Side-chain changes in a nanobody designed against Cas2

The target was the CRISPR-associated endoribonuclease Cas2 from Selenomonadaceae.

Target sequence: MKYIICYDIAEQKLRTKVAKLLEAKAHRQQYSVFVGDFSEKEIRRLRAEMLLITEDSEHSLLFVAPVCSFCASKIWSVGEPLEEECCCIIA

Starting nanobody, numbered sequentially along the chain: EVQLVESGGGLVQAGGSLRLFCAASGFPVSGYLMAWLRQAPGKRREWVALIDEEGDTFYADSVKDRFTISRDNAKNTVSLQMNSLKPEDTAIYFCARIRPNEPALWGQGTQVTVSS

In silico complex, binder last:
């Protein structure tokens, strides 16, 4: 299933670690926004990894939203994403 | 009082096995994301194994197929079976409870030393 992953992390070192984790597994759309395809087990692992990276953060938000295939085809966006992904989101 | 206490560390030769235990007090281990992490000298702490509230397990690539995390709800413990140990597995191993929006709960750590 496709997921949209967003974060807002105050500490630069922790933000960089989350970004590197997501760059290995998903496609960056904006500096703090990624999309990727994950099974339910894979997304639980990813959430756990993000929690571990940010466990000592003073101020962070982690946001993970599933998008079904039908709803994904209706995503509206303007401008070029930072990274290309599959055919359902224009690169 | 919530608490985690690790045990089972020690010195072992490369290729050997060791089992770590994490005893929890004040909360049920089945209700939380539980983790084993390690910190080698001069390195940052890194996670090695996770078990979530659903009972699913996850492993860092460096320990996959060698380490097994498990949970015993009756004894309220989390354990880490470590097989085929390598000198690079030498570290202080920590048990942790991870929750969203709260600081993690850590144990004191247990030393594992793998000699060549």
């Amino acid at each position: 299933m496709k997921y949209i992953i967003c974060y807002d992390i105050a500490e630069q070192k922790l933000r960089t670690k989350v970004a590197k984790l997501l760059e290995a597994k998903a496609h960056r759309q904006q500096y703090s926004v990624f999309v990727g395809d994950f099974s339910e087990k894979e997304i639980r692992r990813l959430r756990a990894e993000m929690l571990l990276i940010t466990e000592d953060s003073e101020h962070s938000l982690l946001f993970v939203a599933p998008v079904c295939s039908f709803c994904a085809s209706k995503i509206w966006s303007v401008g070029e994403p930072l990274e290309e992904e599959c055919c359902c989101i224009i690169a | 009082e919530v608490q985690l206490v690790e045990s089972g560390g020690g010195l072992v030769q490369a290729g050997g096995s060791l089992r770590l235990f994490c005893a929890a007090s004040g909360f049920p281990v089945s209700g939380y994301l539980m983790a084993w992490l390690r910190q080698a000298p001069g390195k940052r702490r890194e996670w090695v194994a996770l078990i979530d509230e659903e009972g699913d397990t996850f492993y860092a690539d460096s320990v996959k197929d060698r380490f097994t995390i498990s949970r015993d709800n009756a004894k309220n413990t989390v354990s880490l079976q470590m097989n085929s140990l390598k000198p690079e597995d030498t570290a202080i191993y920590f048990c942790a409870r991870i929750r969203p929006n709260e600081p993690a709960l850590w144990g004191q750590g247990t030393q594992v030393t793998v000699s060549s």

All structures and outcomes described here are computed predictions, and none has been tested experimentally.

The first mutant carried D56N in CDR2, and its predicted affinity for the target fell sharply relative to the starting design. The binder's D56 had rested against target K41 and formed a salt bridge with target R44. With asparagine, no reliable bound structure was obtained. Asparagine is about the size of aspartate but uncharged, which suggests that the negative charge mattered beside these two basic residues. The change was dropped.

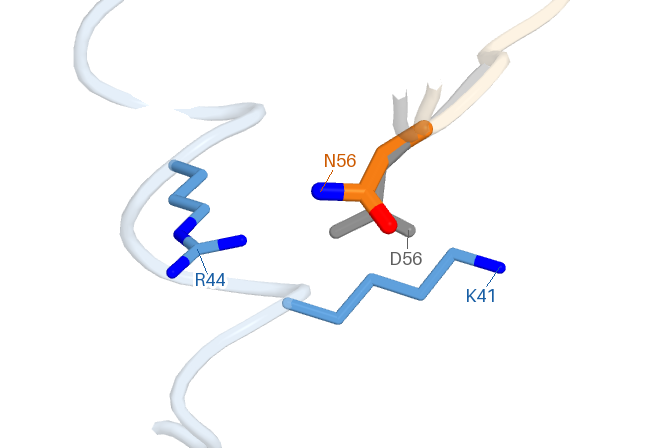
D56N is shown near target K41 and R44, with the old side chain in gray, the new one in orange and the target's residues in blue. These views use one predicted model apiece and draw its polar contacts as dashes; the description keeps to bonds found in a majority of the models.

E54L, also in CDR2, shifted predicted binding favorably when placed in the starting design. The binder's E54 had lain against target R44 without forming a salt bridge, and leucine kept that contact. Arginine has a hydrocarbon stem as well as a charged tip, and a nonpolar neighbor may have suited it better than an unpaired carboxylate. This mutant became the best design so far.

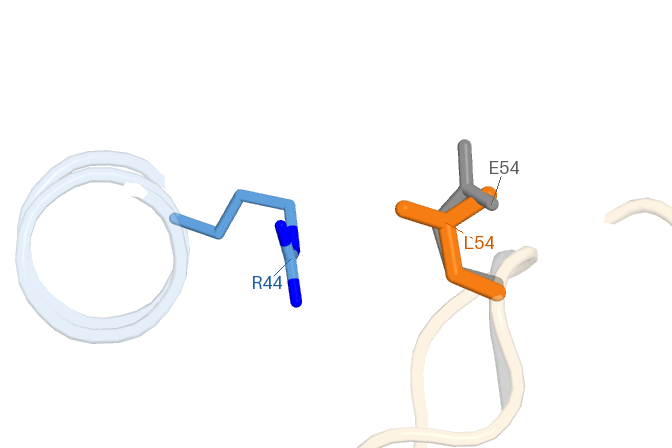
E54L is shown with target R44.

Introducing D52W and Y59Q together into CDR2 was predicted to lower binding. The binder's D52 had formed a salt bridge with target R44, whereas tryptophan lay against target R47 and A48. Binder Y59 had made a backbone hydrogen bond to target R45, which glutamine only grazed. Nearby contacts also rearranged: binder D61 gained a salt bridge with target R45, while binder L54 left target R44 and binder D56 no longer packed against target K41. The new contacts apparently did not repay the lost ones, although the two changes could not be judged separately. Neither was kept.

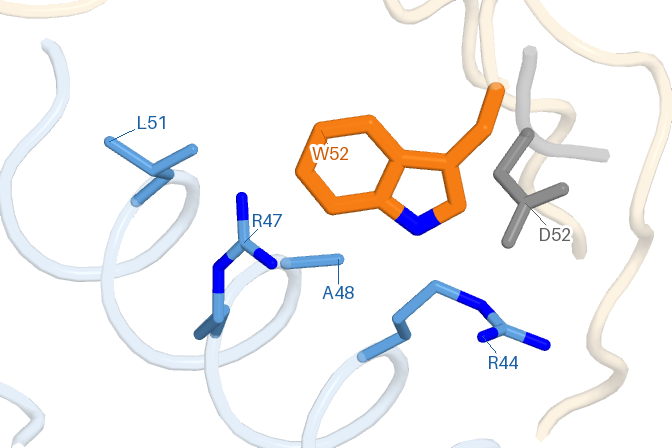
D52W is shown with target R44, R47, A48 and L51.

In the mutant combining L54K, F58R and the CDR3 change A104F, predicted recognition of the target was poorer than in the best design so far. Binder K54 still touched target R44, and F104 made fuller contact with target E55 than alanine had. The binder's F58, in CDR2, had packed against target K41 and R45. Arginine there gained a salt bridge with target E49 but sat close to the like charges of target K25 and R45. The binder also shifted on the target and lost the backbone hydrogen bond from its Y59. Adding two positive charges to a loop facing basic residues was a plausible cause, and all three changes were discarded.

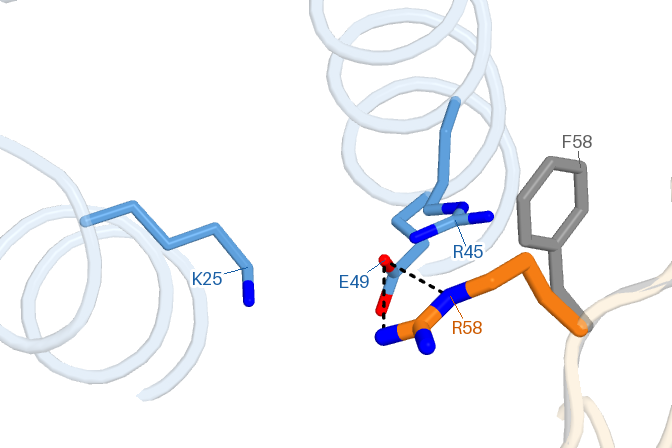
F58R is shown with target K25, R45 and E49, with the old binder laid onto the new pose.

As far as predicted binding went, the pairing of A35F and L54Y was beneficial. The binder's A35, in CDR1, had made no consistent contact, whereas phenylalanine reached target A48 and L52. Tyrosine at position 54 lay against target R44 as leucine had. Around the new phenylalanine, binder L37 met target L52, binder L50 met target A48, and binder W47 gained a hydrogen bond to target E49. The ring seemed to fill a gap over a nonpolar part of the target's helical surface, though this mutant alone could not apportion the gain. Both changes entered the best design so far.

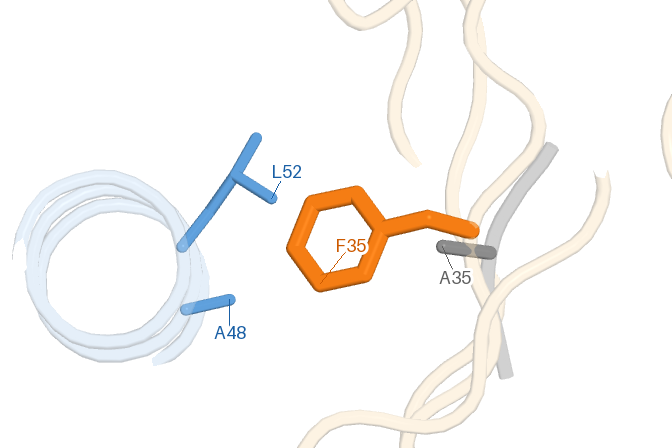
A35F is shown with target A48 and L52.

Following L33G in CDR1, predicted affinity decreased relative to the best design so far. The binder's L33 had covered target A48, and glycine, which has no side chain, made no lasting contact. Binder L50 also lost target A48, binder I98 lost target L52, and the hydrogen bond from binder W47 to target E49 disappeared. The leucine therefore appeared to support the surrounding nonpolar cluster, and it was retained.

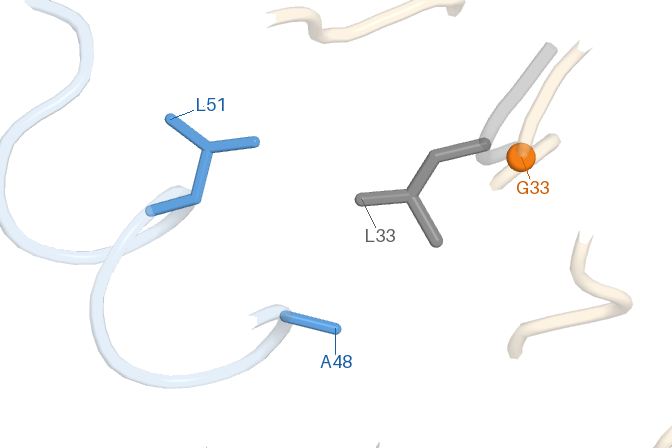
L33G is shown with target A48 and L51.

L33M, placed in the same design, shifted predicted binding unfavorably. Methionine touched target A48 just as leucine had, so the contacts did not explain the decline. The branched, less flexible leucine may simply have fitted the space better, and it again stayed in place.

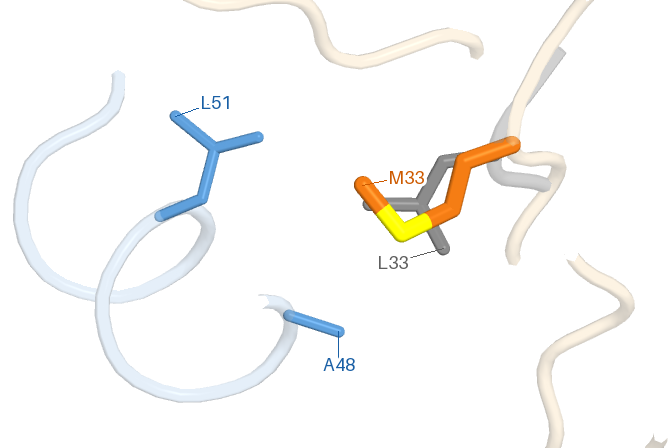
L33M is shown with target A48 and L51.

Introducing Y54D was predicted to lower binding greatly. Aspartate replaced the packing of binder Y54 against target R44 with a salt bridge to the same residue, and binder W47 lost its hydrogen bond to target E49. A new salt bridge was thus no guarantee of improvement. Binder D52 and D56 already lay beside that arginine, so a third carboxylate may have crowded the loop with negative charge while removing a useful packing surface. This reading agreed with the earlier gain on replacing glutamate at position 54. The change was not carried forward.

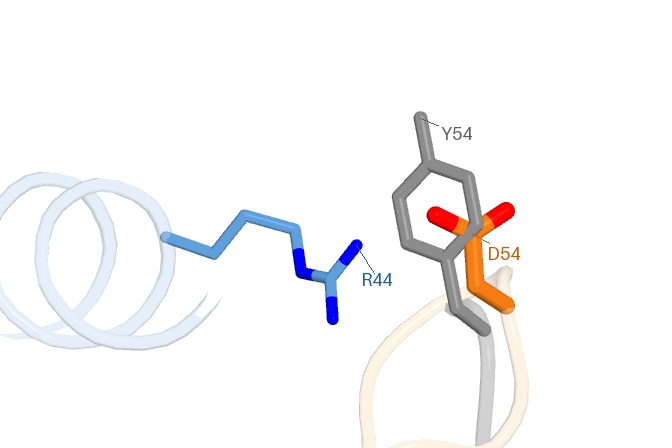
Y54D is shown with target R44.

In the D52S and P100Y mutant, predicted recognition was poorer than in the best design so far. Serine at binder position 52 gave up the salt bridge with target R44 and made no regular contact in its place. In CDR3, tyrosine lay against target L51 as proline had. Both mutants that removed binder D52 had therefore declined, which was consistent with a useful salt bridge, but each included a second change that could have contributed. Both changes were set aside.

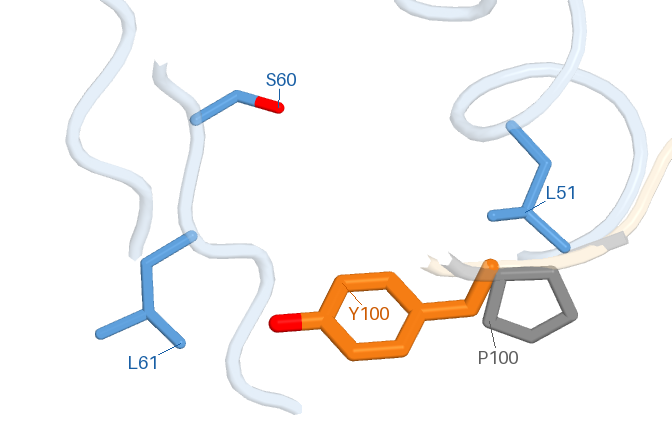
P100Y is shown with target L51, S60 and L61.

For predicted binding, D56E together with P100V was strongly detrimental. In the best design so far, binder D56 formed salt bridges with both target K41 and R44, and glutamate preserved both. Valine likewise preserved the contact of binder position 100 with target L51. The only loss was the hydrogen bond from binder W47 to target E49, so the contacts gave little account of so large a drop. The longer acid may have altered the seating of CDR2, or CDR3 may have missed the rigidity of proline. Neither change was adopted.

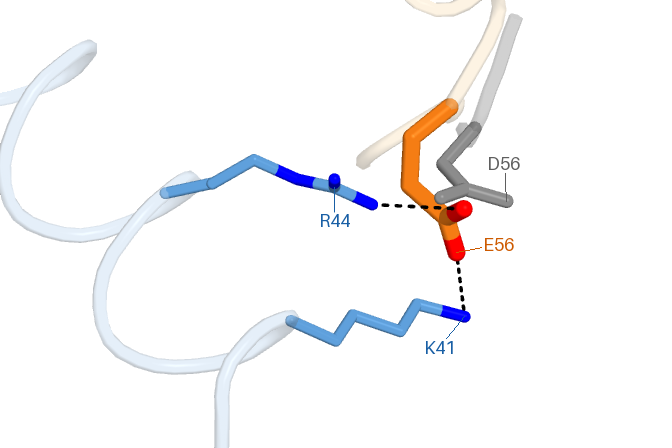
D56E is shown with target K41 and R44.

With F35W, L50V and F58I combined, predicted affinity fell far below that of the best design so far. Binder F35 had covered target A48 and L52, binder L50 had touched target A48, and binder F58 had lain against target K41 and R45. The mutant yielded no dependable complex from which to read new contacts. All three replacements were hydrophobic, but they enlarged one side chain, shortened another and removed a ring from the third, so shape probably mattered as well as nonpolar character. No single change could be blamed, and all were dropped.

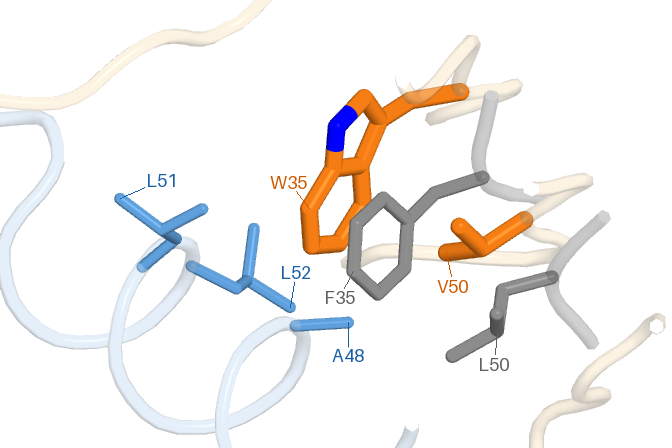
F35W and L50V are shown with target A48, L51 and L52.

Y32E, Y54L and F58Y, placed together in the best design so far, shifted predicted binding favorably. Binder position 32, in CDR1, had no persistent contact with either side chain, and leucine at position 54 packed against target R44 as tyrosine had. At position 58, tyrosine kept the ring contacts with target K41 and R45 and added a hydrogen bond to the backbone of K41. That bond was the most visible difference, but the gain could not be assigned to it alone. All three changes were carried forward.

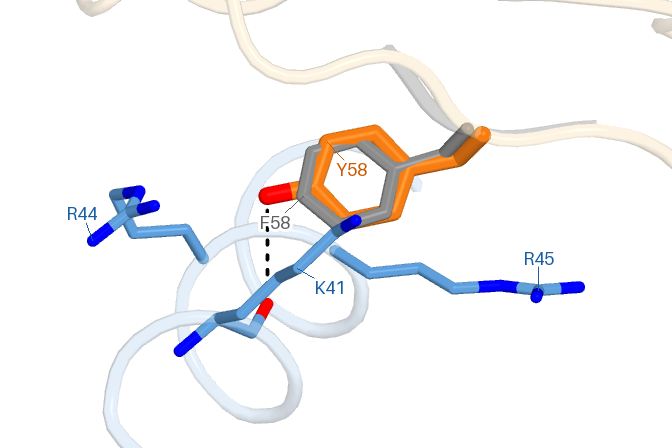
F58Y is shown with target K41, R44 and R45.

Introducing L54D, Y58W and P100I into this new design was predicted to lower binding severely. The original binder residues had contacted target R44, target K41 and R45, and target L51, respectively, and the mutant could not be placed on the target with confidence. Aspartate at position 54 had already been costly by itself. Tryptophan also lacked the tyrosine hydroxyl, and isoleucine removed the backbone constraint of proline, but their individual effects remained unknown. None was retained.

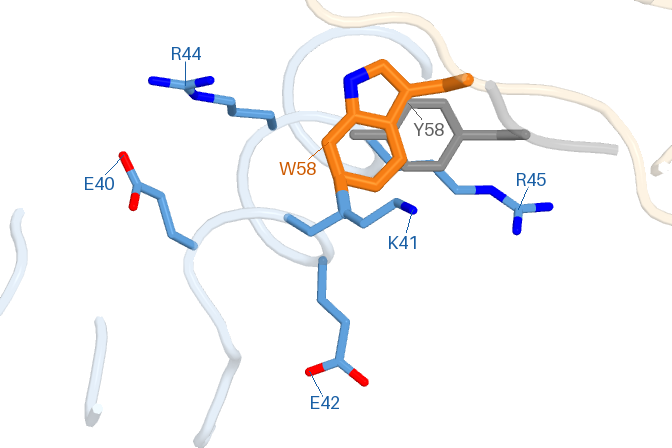
Y58W is shown with target E40, K41, E42, R44 and R45.

In the F35H mutant, predicted recognition was much poorer than in the best design so far. Histidine still touched target A48 and L52, but binder W47 lost both its packing and its hydrogen bond with target E49. A smaller, more polar ring was probably a poor match for these nonpolar target residues, even though it reached them. Phenylalanine was kept.

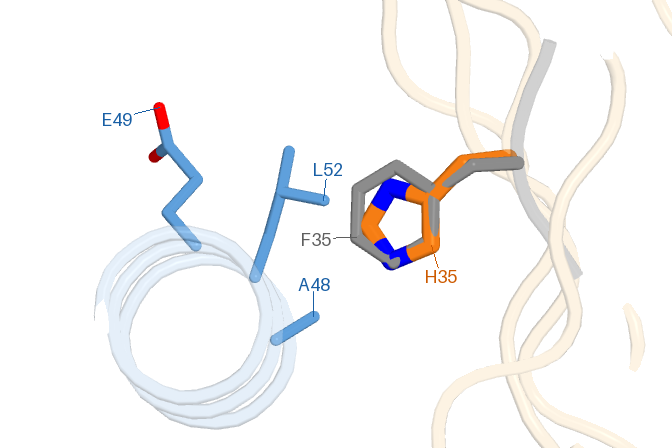
F35H is shown with target A48, E49 and L52.

As far as predicted binding was concerned, F35A with Y58F was detrimental. Alanine at binder position 35 no longer reached target A48 or L52, and binder L50 and W106 lost their contacts with A48 and L52, respectively. Phenylalanine at position 58 still lay against target K41 and R45 but could not form the hydrogen bond to the K41 backbone. Either loss could have contributed, and the best design so far was unchanged.

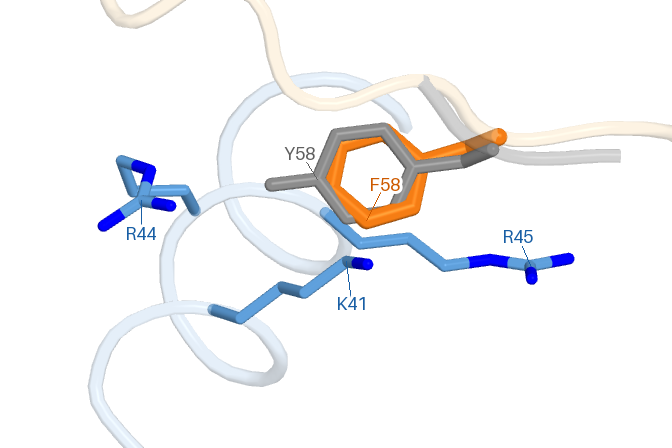
Y58F is shown with target K41, R44 and R45.

After F35A alone, predicted affinity dropped steeply relative to the best design so far. The same nonpolar contacts disappeared as in the double mutant, along with the hydrogen bond from binder W47 to target E49. This isolated binder F35 as an important residue, probably because it both covered the target and supported its neighbors. The double mutant had kept the W47 bond and declined less despite also lacking the hydroxyl at position 58, which cautioned against treating that hydroxyl as an independent benefit. The change was rejected.

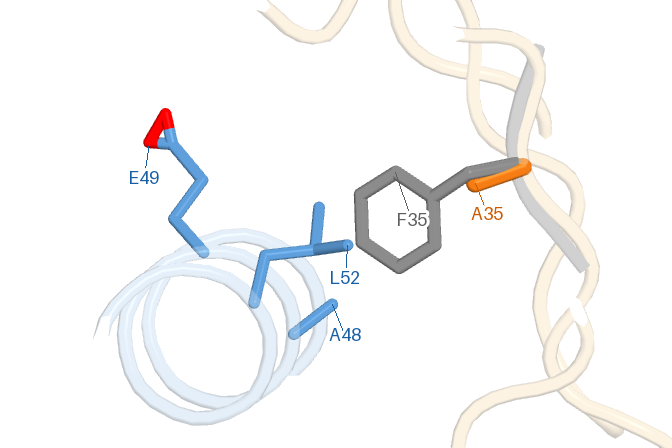
F35A is shown with target A48, E49 and L52.

The best design overall was the one produced by Y32E, Y54L and F58Y, and it differed from the start by Y32E, A35F, E54L and F58Y. It was predicted to bind far better than the starting nanobody, with moderate confidence in the modelled interface.

Final sequence: EVQLVESGGGLVQAGGSLRLFCAASGFPVSGELMFWLRQAPGKRREWVALIDELGDTYYADSVKDRFTISRDNAKNTVSLQMNSLKPEDTAIYFCARIRPNEPALWGQGTQVTVSS

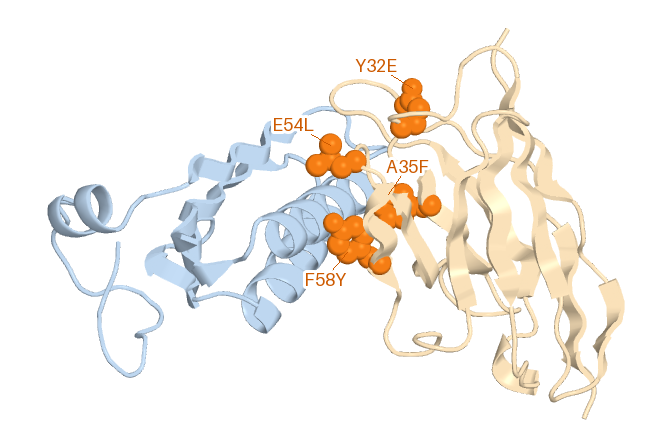
The whole final complex is shown with the target in pale blue, the binder in pale orange and the side chains that differ from the start as orange spheres.

The predictions favored a binder that matched two neighboring patches on the target's helical surface. Over the nonpolar patch of target A48, L51 and L52, they favored phenylalanine at binder position 35 and leucine at 33, accompanied by L37, W47, L50, I98, P100 and W106. Smaller or more polar residues at 35, and glycine or methionine at 33, were disfavored. The hydrogen bond from binder W47 to target E49 was lost in several weaker mutants, although it was never tested directly.

Against the basic patch of target K41, R44 and R45, the predictions favored aspartate at binder position 56 and, less certainly, at 52, with leucine or tyrosine at 54 and tyrosine or phenylalanine at 58. They argued against neutralizing D56 or placing an acid at 54, even one that formed a salt bridge. On the weaker evidence of combined changes, they also argued against adding positive charge to CDR2, lengthening the acid at 56 or replacing P100.